The nanobody in this study covered a mostly helical face of a glutaredoxin family protein from Bacillaceae. There, exposed leucines lay among charged side chains, with a short loop at one edge. Both the structures and the effects on binding came from scoring computer-generated models, and nothing was measured.

Target sequence: MKEIMFYTRTQCPLCLKAKEALLIVQRDMQVSIKEIDIHSSDQLVERFGLMIPVVEYEGKVLQYGQIDPLKLQNQLK

Starting nanobody: DVQLQASGGGSVQAGGSLRLSCVASQNIGDNVLVGWYRQVPGSQRERVALIANDETLYAGSVEGRFTISRDNAKNSIYLQMNNLKPEDSAVYYCRALESSRYWGQGTQVTVSS

Folding the sequences together gives this model.
């Protein structure tokens, strides 16, 4: 089962929209979602703070900011 | 699977208000994403509002007029709809996407000019 990393923060309306998109993908594909608040680590804030929300798979950022569930499904195939 | 029951719809004149309720069959936790959606016959369902924890997002067409809120003591999510317009007429549904596969029955909102 593929594990998708989902980097978020509080006070982030785009993060809610991104979570909705990931749940849509999960309905059609066997993937797990690991949600990580970037404020849990200074390193994560430095890496992703201006990009949030970020969707990463196997160390590669697939999408950030605006998350498109159909494009994401194709990227994960 | 958590059951979500939408209610509170009705008929109202343009400019009026309605409050929709979404009652969950069991505690669904604050972090679970819950949304209100609406559908006009022949169209796709559209997102109206989302809530998880204390964070909210609104569709642009309803921002400033609709408010989503959560009452954990009652396992309920509400949609307060103010300054209603005929374009808001639709069947409204609530759903927790990670906890329910089914839309269930919605509640009809009809706004007359």
């Amino acid at each position: 089962m593929k594990e998708i990393m989902f980097y978020t923060r509080t006070q982030c309306p785009l993060c809610l929209k991104a979570k909705e998109a990931l749940l849509i993908v999960q309905r059609d594909m066997q993937v797990s979602i690991k949600e990580i608040d970037i404020h849990s680590s200074d390193q994560l804030v430095e890496r992703f703070g201006l990009m949030i929300p970020v969707v990463e798979y196997e160390g590669k950022v697939l999408q950030y900011g605006q998350i498109d569930p159909l494009k994401l499904q194709n990227q994960l195939k | 699977d958590v059951q979500l029951q939408a209610s509170g719809g009705g008929s109202v004149q343009a400019g009026g208000s309605l409050r929709l309720s979404c009652v969950a069959s069991q505690n669904i936790g604050d972090n679970v994403l819950v949304g209100w959606y609406r559908q006009v016959p022949g169209s796709q369902r559209e997102r109206v509002a989302l809530i998880a924890n204390d964070e909210t997002l609104y569709a642009g067409s309803v921002e400033g007029r609709f408010t989503i809120s959560r009452d954990n003591a009652k396992n309920s999510i509400y949609l307060q709809m103010n300054n209603l317009k005929p374009e808001d007429s639709a069947v409204y549904y609530c759903r927790a996407l990670e906890s329910s596969r089914y839309w269930g029955q919605g509640t009809q909102v009809t706004v007359s000019s």

Residues are numbered sequentially along each chain, not by an antibody scheme. At the start, binder Leu33, Leu50, Leu57 and Leu97 rested on a strip that included target Pro13, Leu16 and Leu23. Binder Tyr37 and Arg47, both in the framework, made polar contacts with target Glu20, and binder Glu98 paired with target Lys19.

Each variant carried one change to the binder and was compared with the template, meaning the best design up to that point.

## Variant 1: position 55

The CDR2 change p.Glu55Asp ranked higher than the starting design. Glutamate had hydrogen-bonded to the backbone of target Gln11 and touched Gln11 and Leu16. Aspartate kept that bond while lying against Thr10 and Leu16. One carbon shorter, it may have held the same charge more neatly against the loop. This variant became the template.

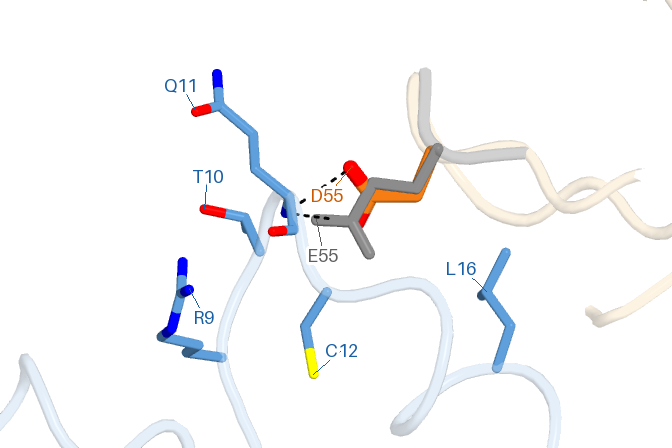
The change p.Glu55Asp near target Thr10, Gln11 and Leu16, with the old side chain gray, the new one orange and target residues blue. Here and below, any dashes link polar atoms that lie close in one sampled model; some don't hold up in repeat predictions, and the text doesn't count them.

## Variant 2: position 99

In CDR3, p.Ser99Gly was inferior by the score. Neither residue kept up a contact with the target, so the contacts offered no explanation. Glycine allows more backbone freedom and might have loosened the loop.

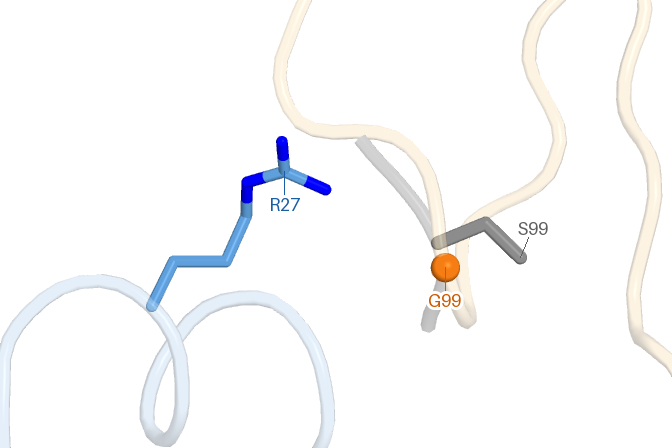
The change p.Ser99Gly, shown with target Arg27.

## Variant 3: position 56

With p.Thr56Pro in CDR2, the modelled interface deteriorated sharply. Threonine had only grazed target Pro13 and Leu16, yet the proline variant could not be placed reliably. Proline restricts the backbone and lacks an amide hydrogen, so it may have distorted the stretch carrying binder Asp55 and Leu57.

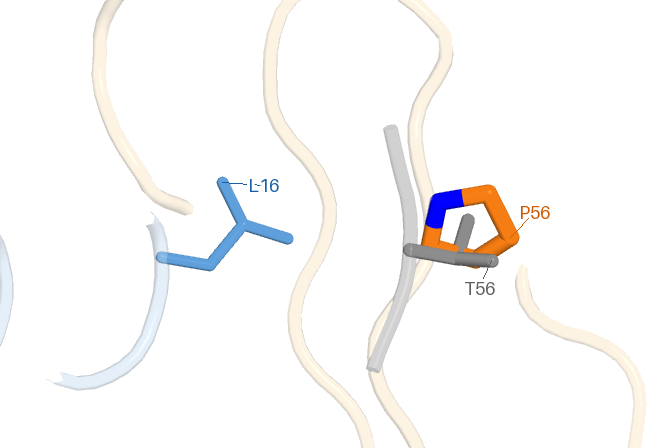
The change p.Thr56Pro, overlaid on the template's pose near target Leu16.

## Variant 4: position 100

The CDR3 change p.Ser100Arg ranked lower. Serine and arginine made the same backbone hydrogen bond to target Arg27, and elsewhere binder Leu57 gained contact with target Lys17. The contacts did not account for the decline, although extra positive charge near Arg27 could have been unfavorable.

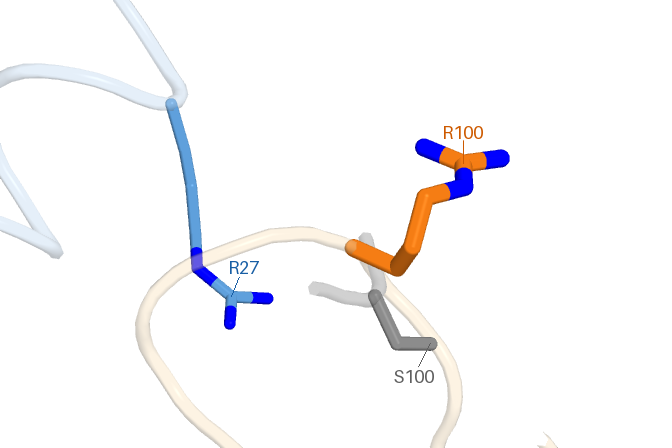
The change p.Ser100Arg beside target Arg27.

## Variant 5: position 52

Introducing p.Ala52Glu into CDR2 was predicted to strengthen binding. Alanine had scarcely reached target Leu16, whereas glutamate lay against Leu16 and Lys19 and formed a salt bridge with Lys19. Binder Leu57 also picked up target Lys17. The gains apparently outweighed the like charge of nearby target Glu35, and Glu52 joined Asp55 in the template.

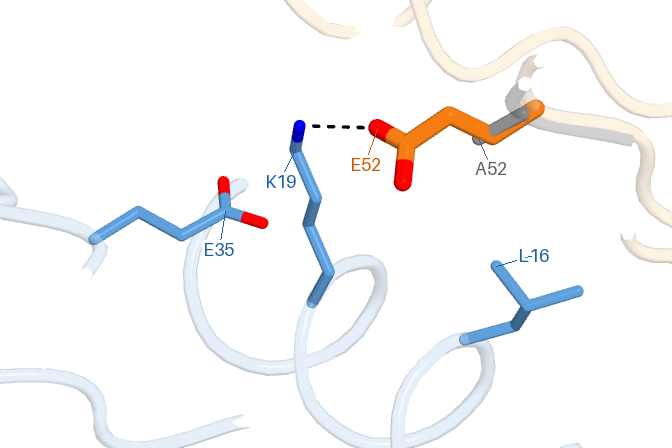
The change p.Ala52Glu among target Leu16, Lys19 and Glu35.

## Variant 6: position 50

The variant with p.Leu50Phe ranked far below the template. This CDR2 leucine had nestled against target Leu16 and Glu20, and with phenylalanine no dependable binding arrangement emerged. A rigid ring was probably too bulky for this central site.

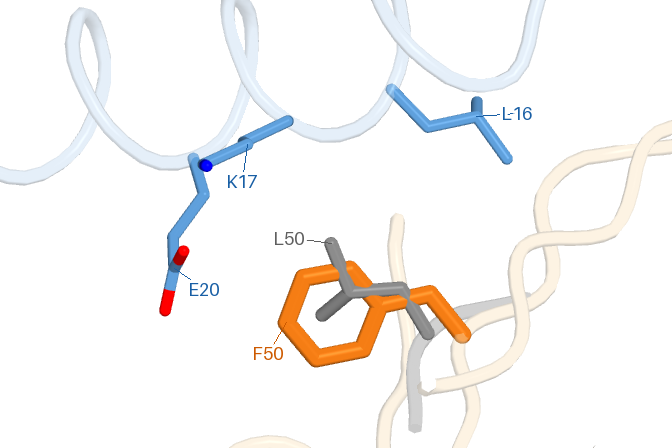
The change p.Leu50Phe facing target Leu16, Lys17 and Glu20.

## Variant 7: position 55

The change p.Asp55Asn was predicted to weaken binding. Asparagine kept aspartate's contact with target Leu16 and its bond to the Gln11 backbone, and added a backbone bond to Cys12 and packing against Gln11 and Cys12. However, binder Leu33 lost target Leu23, and binder Leu57 lost target Lys17. The local gains may have cost a good fit elsewhere, or the negative charge itself may have mattered.

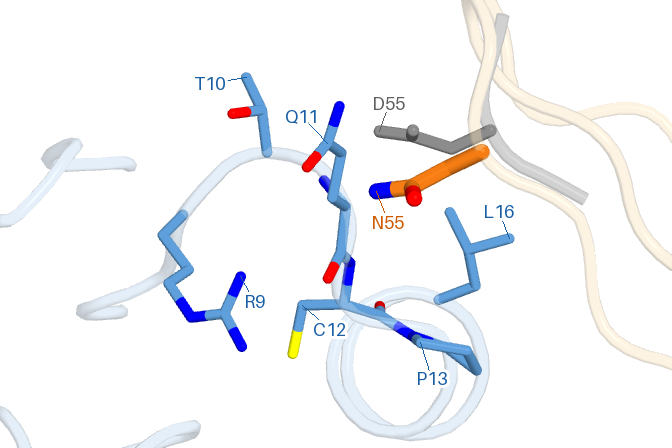
The change p.Asp55Asn beside target residues Arg9 to Pro13 and Leu16.

## Variant 8: position 50

By the score, p.Leu50Ala was greatly inferior. Its placement on the target was uncertain, and a methyl group presumably could not replace leucine's packing against target Leu16 and Glu20. Together with the phenylalanine result, this suggested a site sensitive to size in both directions.

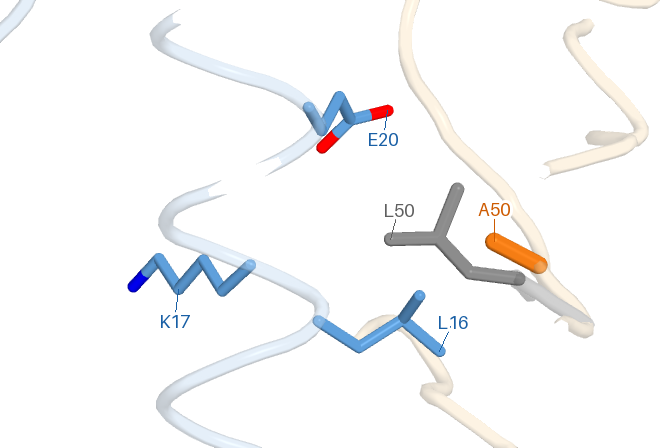
The change p.Leu50Ala opposite target Leu16, Lys17 and Glu20.

## Variant 9: position 52

The modelled interface deteriorated with p.Glu52Leu. Leucine only brushed target Leu16 and Lys19, where glutamate had packed against both and formed a salt bridge. Removing the repulsion from target Glu35 evidently did not repay those losses.

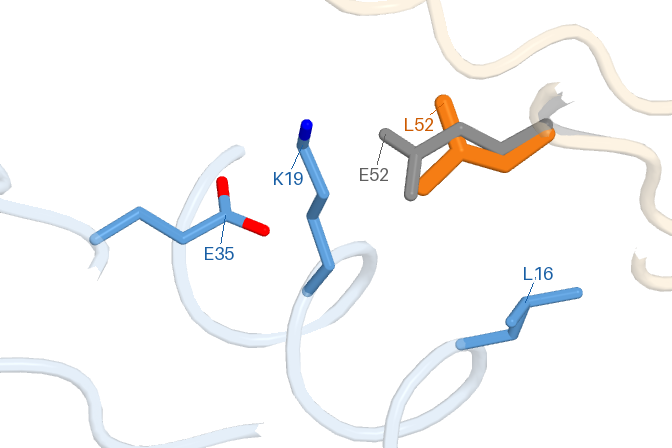
The change p.Glu52Leu near target Leu16, Lys19 and Glu35.

## Variant 10: position 33

In CDR1, p.Leu33Ile ranked much lower. Leucine had spanned target Lys19, Glu20 and Leu23, but isoleucine reached only Leu16. Binder Asp55 traded target Leu16 for Thr10, binder Tyr37 stopped packing against target Glu20, and binder Ser100 lost its bond to target Arg27. Isoleucine has leucine's volume but branches closer to the backbone, a difference that may have shifted the whole fit.

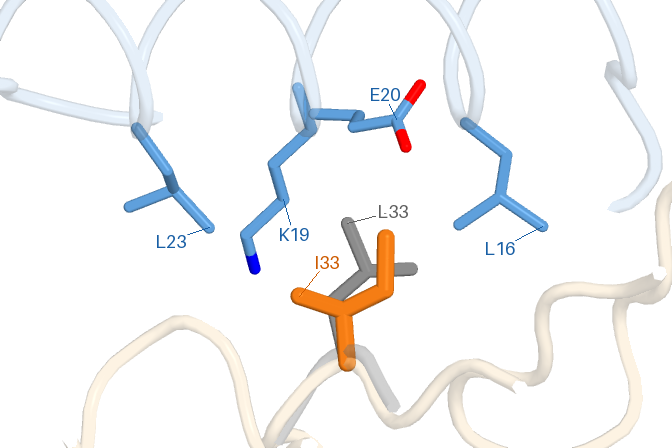
The change p.Leu33Ile with target Leu16, Lys19, Glu20 and Leu23.

## Variant 11: position 57

Predicted binding weakened greatly with p.Leu57Arg in CDR2. Leucine had rested on target Leu16 and Lys17, while the arginine variant found no convincing position on the target. A positive charge was probably ill suited to a greasy patch bordered by lysine.

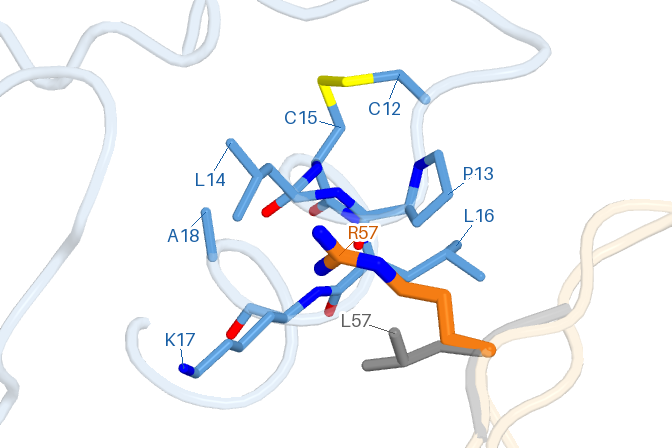
The change p.Leu57Arg, superimposed on the template's pose beside target residues Cys12 to Ala18.

## Variant 12: position 33

The change p.Leu33Tyr was far inferior by the score. The resulting model was too uncertain to show what replaced leucine's contacts with target Lys19, Glu20 and Leu23. A large ring with a polar tip may have been hard to accommodate against the helix.

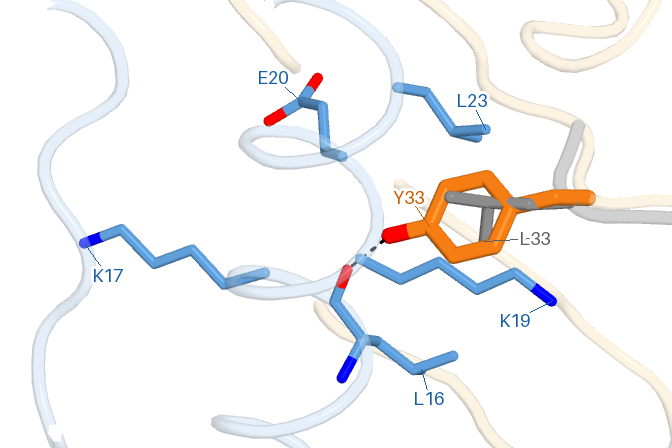
The change p.Leu33Tyr facing target Leu16, Lys17, Lys19, Glu20 and Leu23.

## Variant 13: position 33

With p.Leu33Phe, the design ranked lower. Phenylalanine retained target Lys19 and Leu23 but exchanged Glu20 for Leu16. Binder Asp55 gained target Thr10, while binder Tyr37 and Arg47 lost their packing against target Glu20 and Lys17, respectively. The ring seemed more tolerable without tyrosine's hydroxyl, yet leucine's shape appeared to fit best.

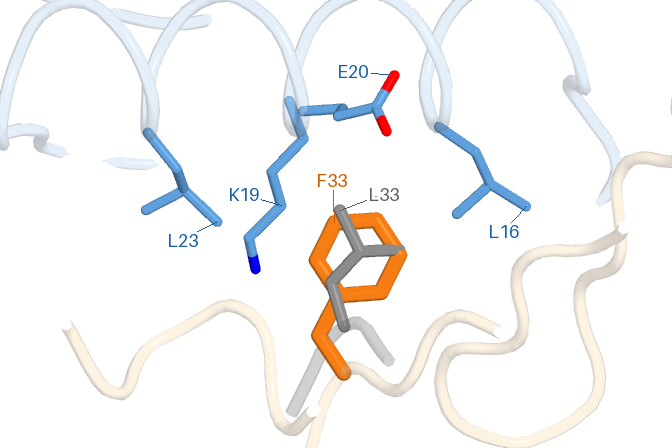
The change p.Leu33Phe against target Leu16, Lys19, Glu20 and Leu23.

## Variant 14: position 57

The modelled interface improved with p.Leu57Phe. Phenylalanine preserved leucine's contacts with target Leu16 and Lys17 and extended to Pro13, while binder Asp55 regained target Thr10. Aromatic rings often sit well against proline, and this site apparently had room for a broader nonpolar surface. The template now carried Glu52, Asp55 and Phe57.

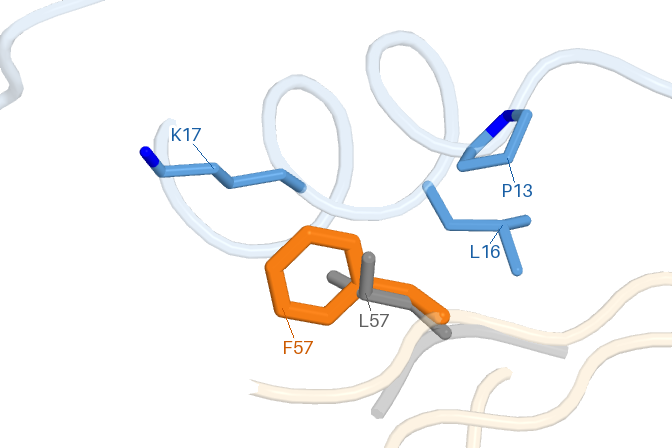
The change p.Leu57Phe beside target Pro13, Leu16 and Lys17.

## Variant 15: position 52

The change p.Glu52Met proved inferior by the score. Methionine touched target Leu16 and Lys19 as glutamate had, but could form no salt bridge, and binder Leu33 lost target Leu23. Because local packing survived, the result pointed to charge as an important part of glutamate's advantage.

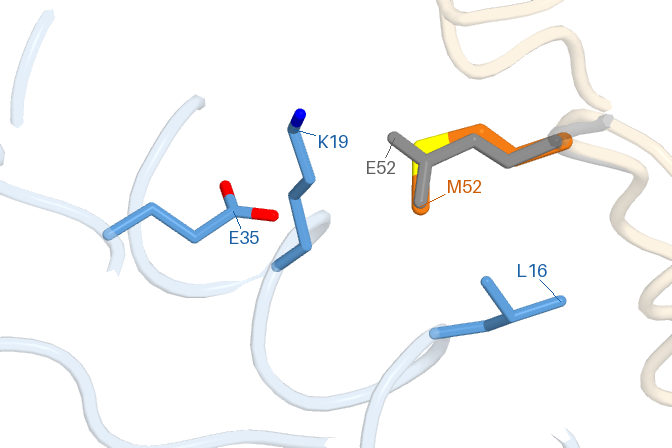
The change p.Glu52Met alongside target Leu16, Lys19 and Glu35.

## Variant 16: position 55

Reversing the charge through p.Asp55Lys was predicted to weaken binding severely. Aspartate had touched target Thr10 and Leu16 and bonded to the Gln11 backbone, whereas lysine left the complex without a trustworthy model. Taken with the glutamate and asparagine results, this suggested that the loop preferred a short, acidic partner.

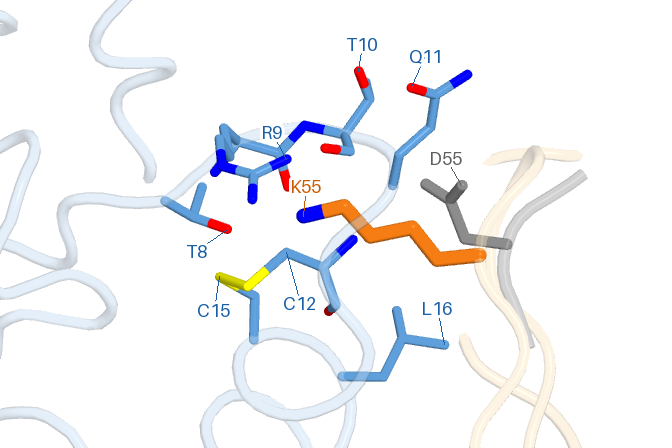
The change p.Asp55Lys, laid over the template's pose near target residues Thr8 to Cys12, Cys15 and Leu16.

## Variant 17: position 52

The variant carrying p.Glu52Ile ranked much lower, and its orientation on the target remained unsettled. Like leucine and methionine, isoleucine could not pair with target Lys19 as glutamate had. Its branching next to the backbone might explain why it fared worse than either.

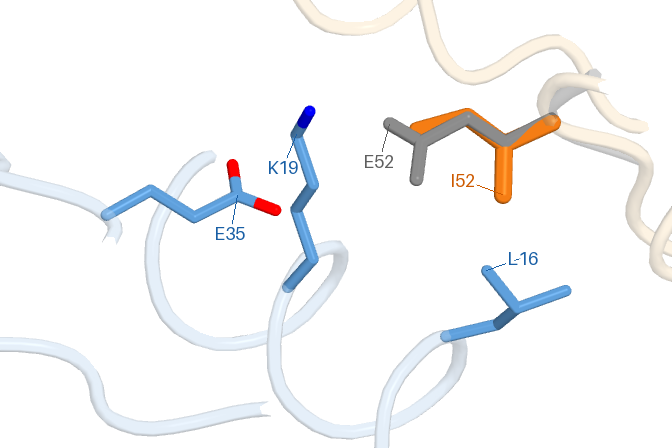
The change p.Glu52Ile, placed on the template's pose with target Leu16, Lys19 and Glu35.

## Variant 18: position 56

With p.Thr56Gln, predicted binding weakened. Both side chains merely skimmed target Pro13 and Leu16, leaving the difference unexplained by contacts. As the proline variant also suggested, threonine may have mattered mainly for the local shape of CDR2.

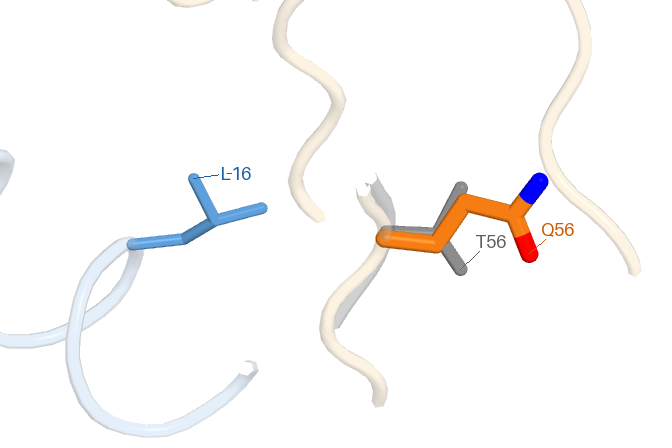
The change p.Thr56Gln near target Leu16.

## What the target wanted

The best design was variant 14, which combined p.Ala52Glu, p.Glu55Asp and p.Leu57Phe. It ranked far above the starting nanobody, and its interface was modelled with confidence.

Final nanobody: DVQLQASGGGSVQAGGSLRLSCVASQNIGDNVLVGWYRQVPGSQRERVALIENDDTFYAGSVEGRFTISRDNAKNSIYLQMNNLKPEDSAVYYCRALESSRYWGQGTQVTVSS

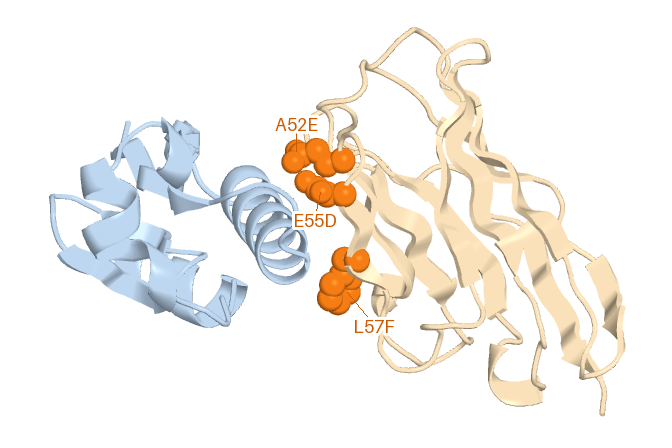
The whole final complex, with the target pale blue, the binder pale orange and the side chains that differ from the start as orange spheres.

The predictions favored close nonpolar packing around target Leu16, flanked by acidic side chains. On the binder, that meant leucine at 33 and 50, where every other shape tried ranked lower, and phenylalanine at 57, spanning target Pro13, Leu16 and Lys17. Glutamate was preferred at 52, paired with target Lys19, and aspartate at 55, bonded to the target Gln11 backbone.

Binder Tyr37 and Arg47 engaged target Glu20, binder Leu97 covered target Leu23, and binder Glu98 made a second salt bridge to target Lys19. These positions were never varied, so their preferences remained untested.

The predictions argued against positive charge at binder positions 55, 57 and 100, nonpolar replacements for Glu52, rings at 33 or 50, isoleucine at 33 and alanine at 50. They also favored keeping Thr56 and Ser99, even though those residues made little or no contact with the target.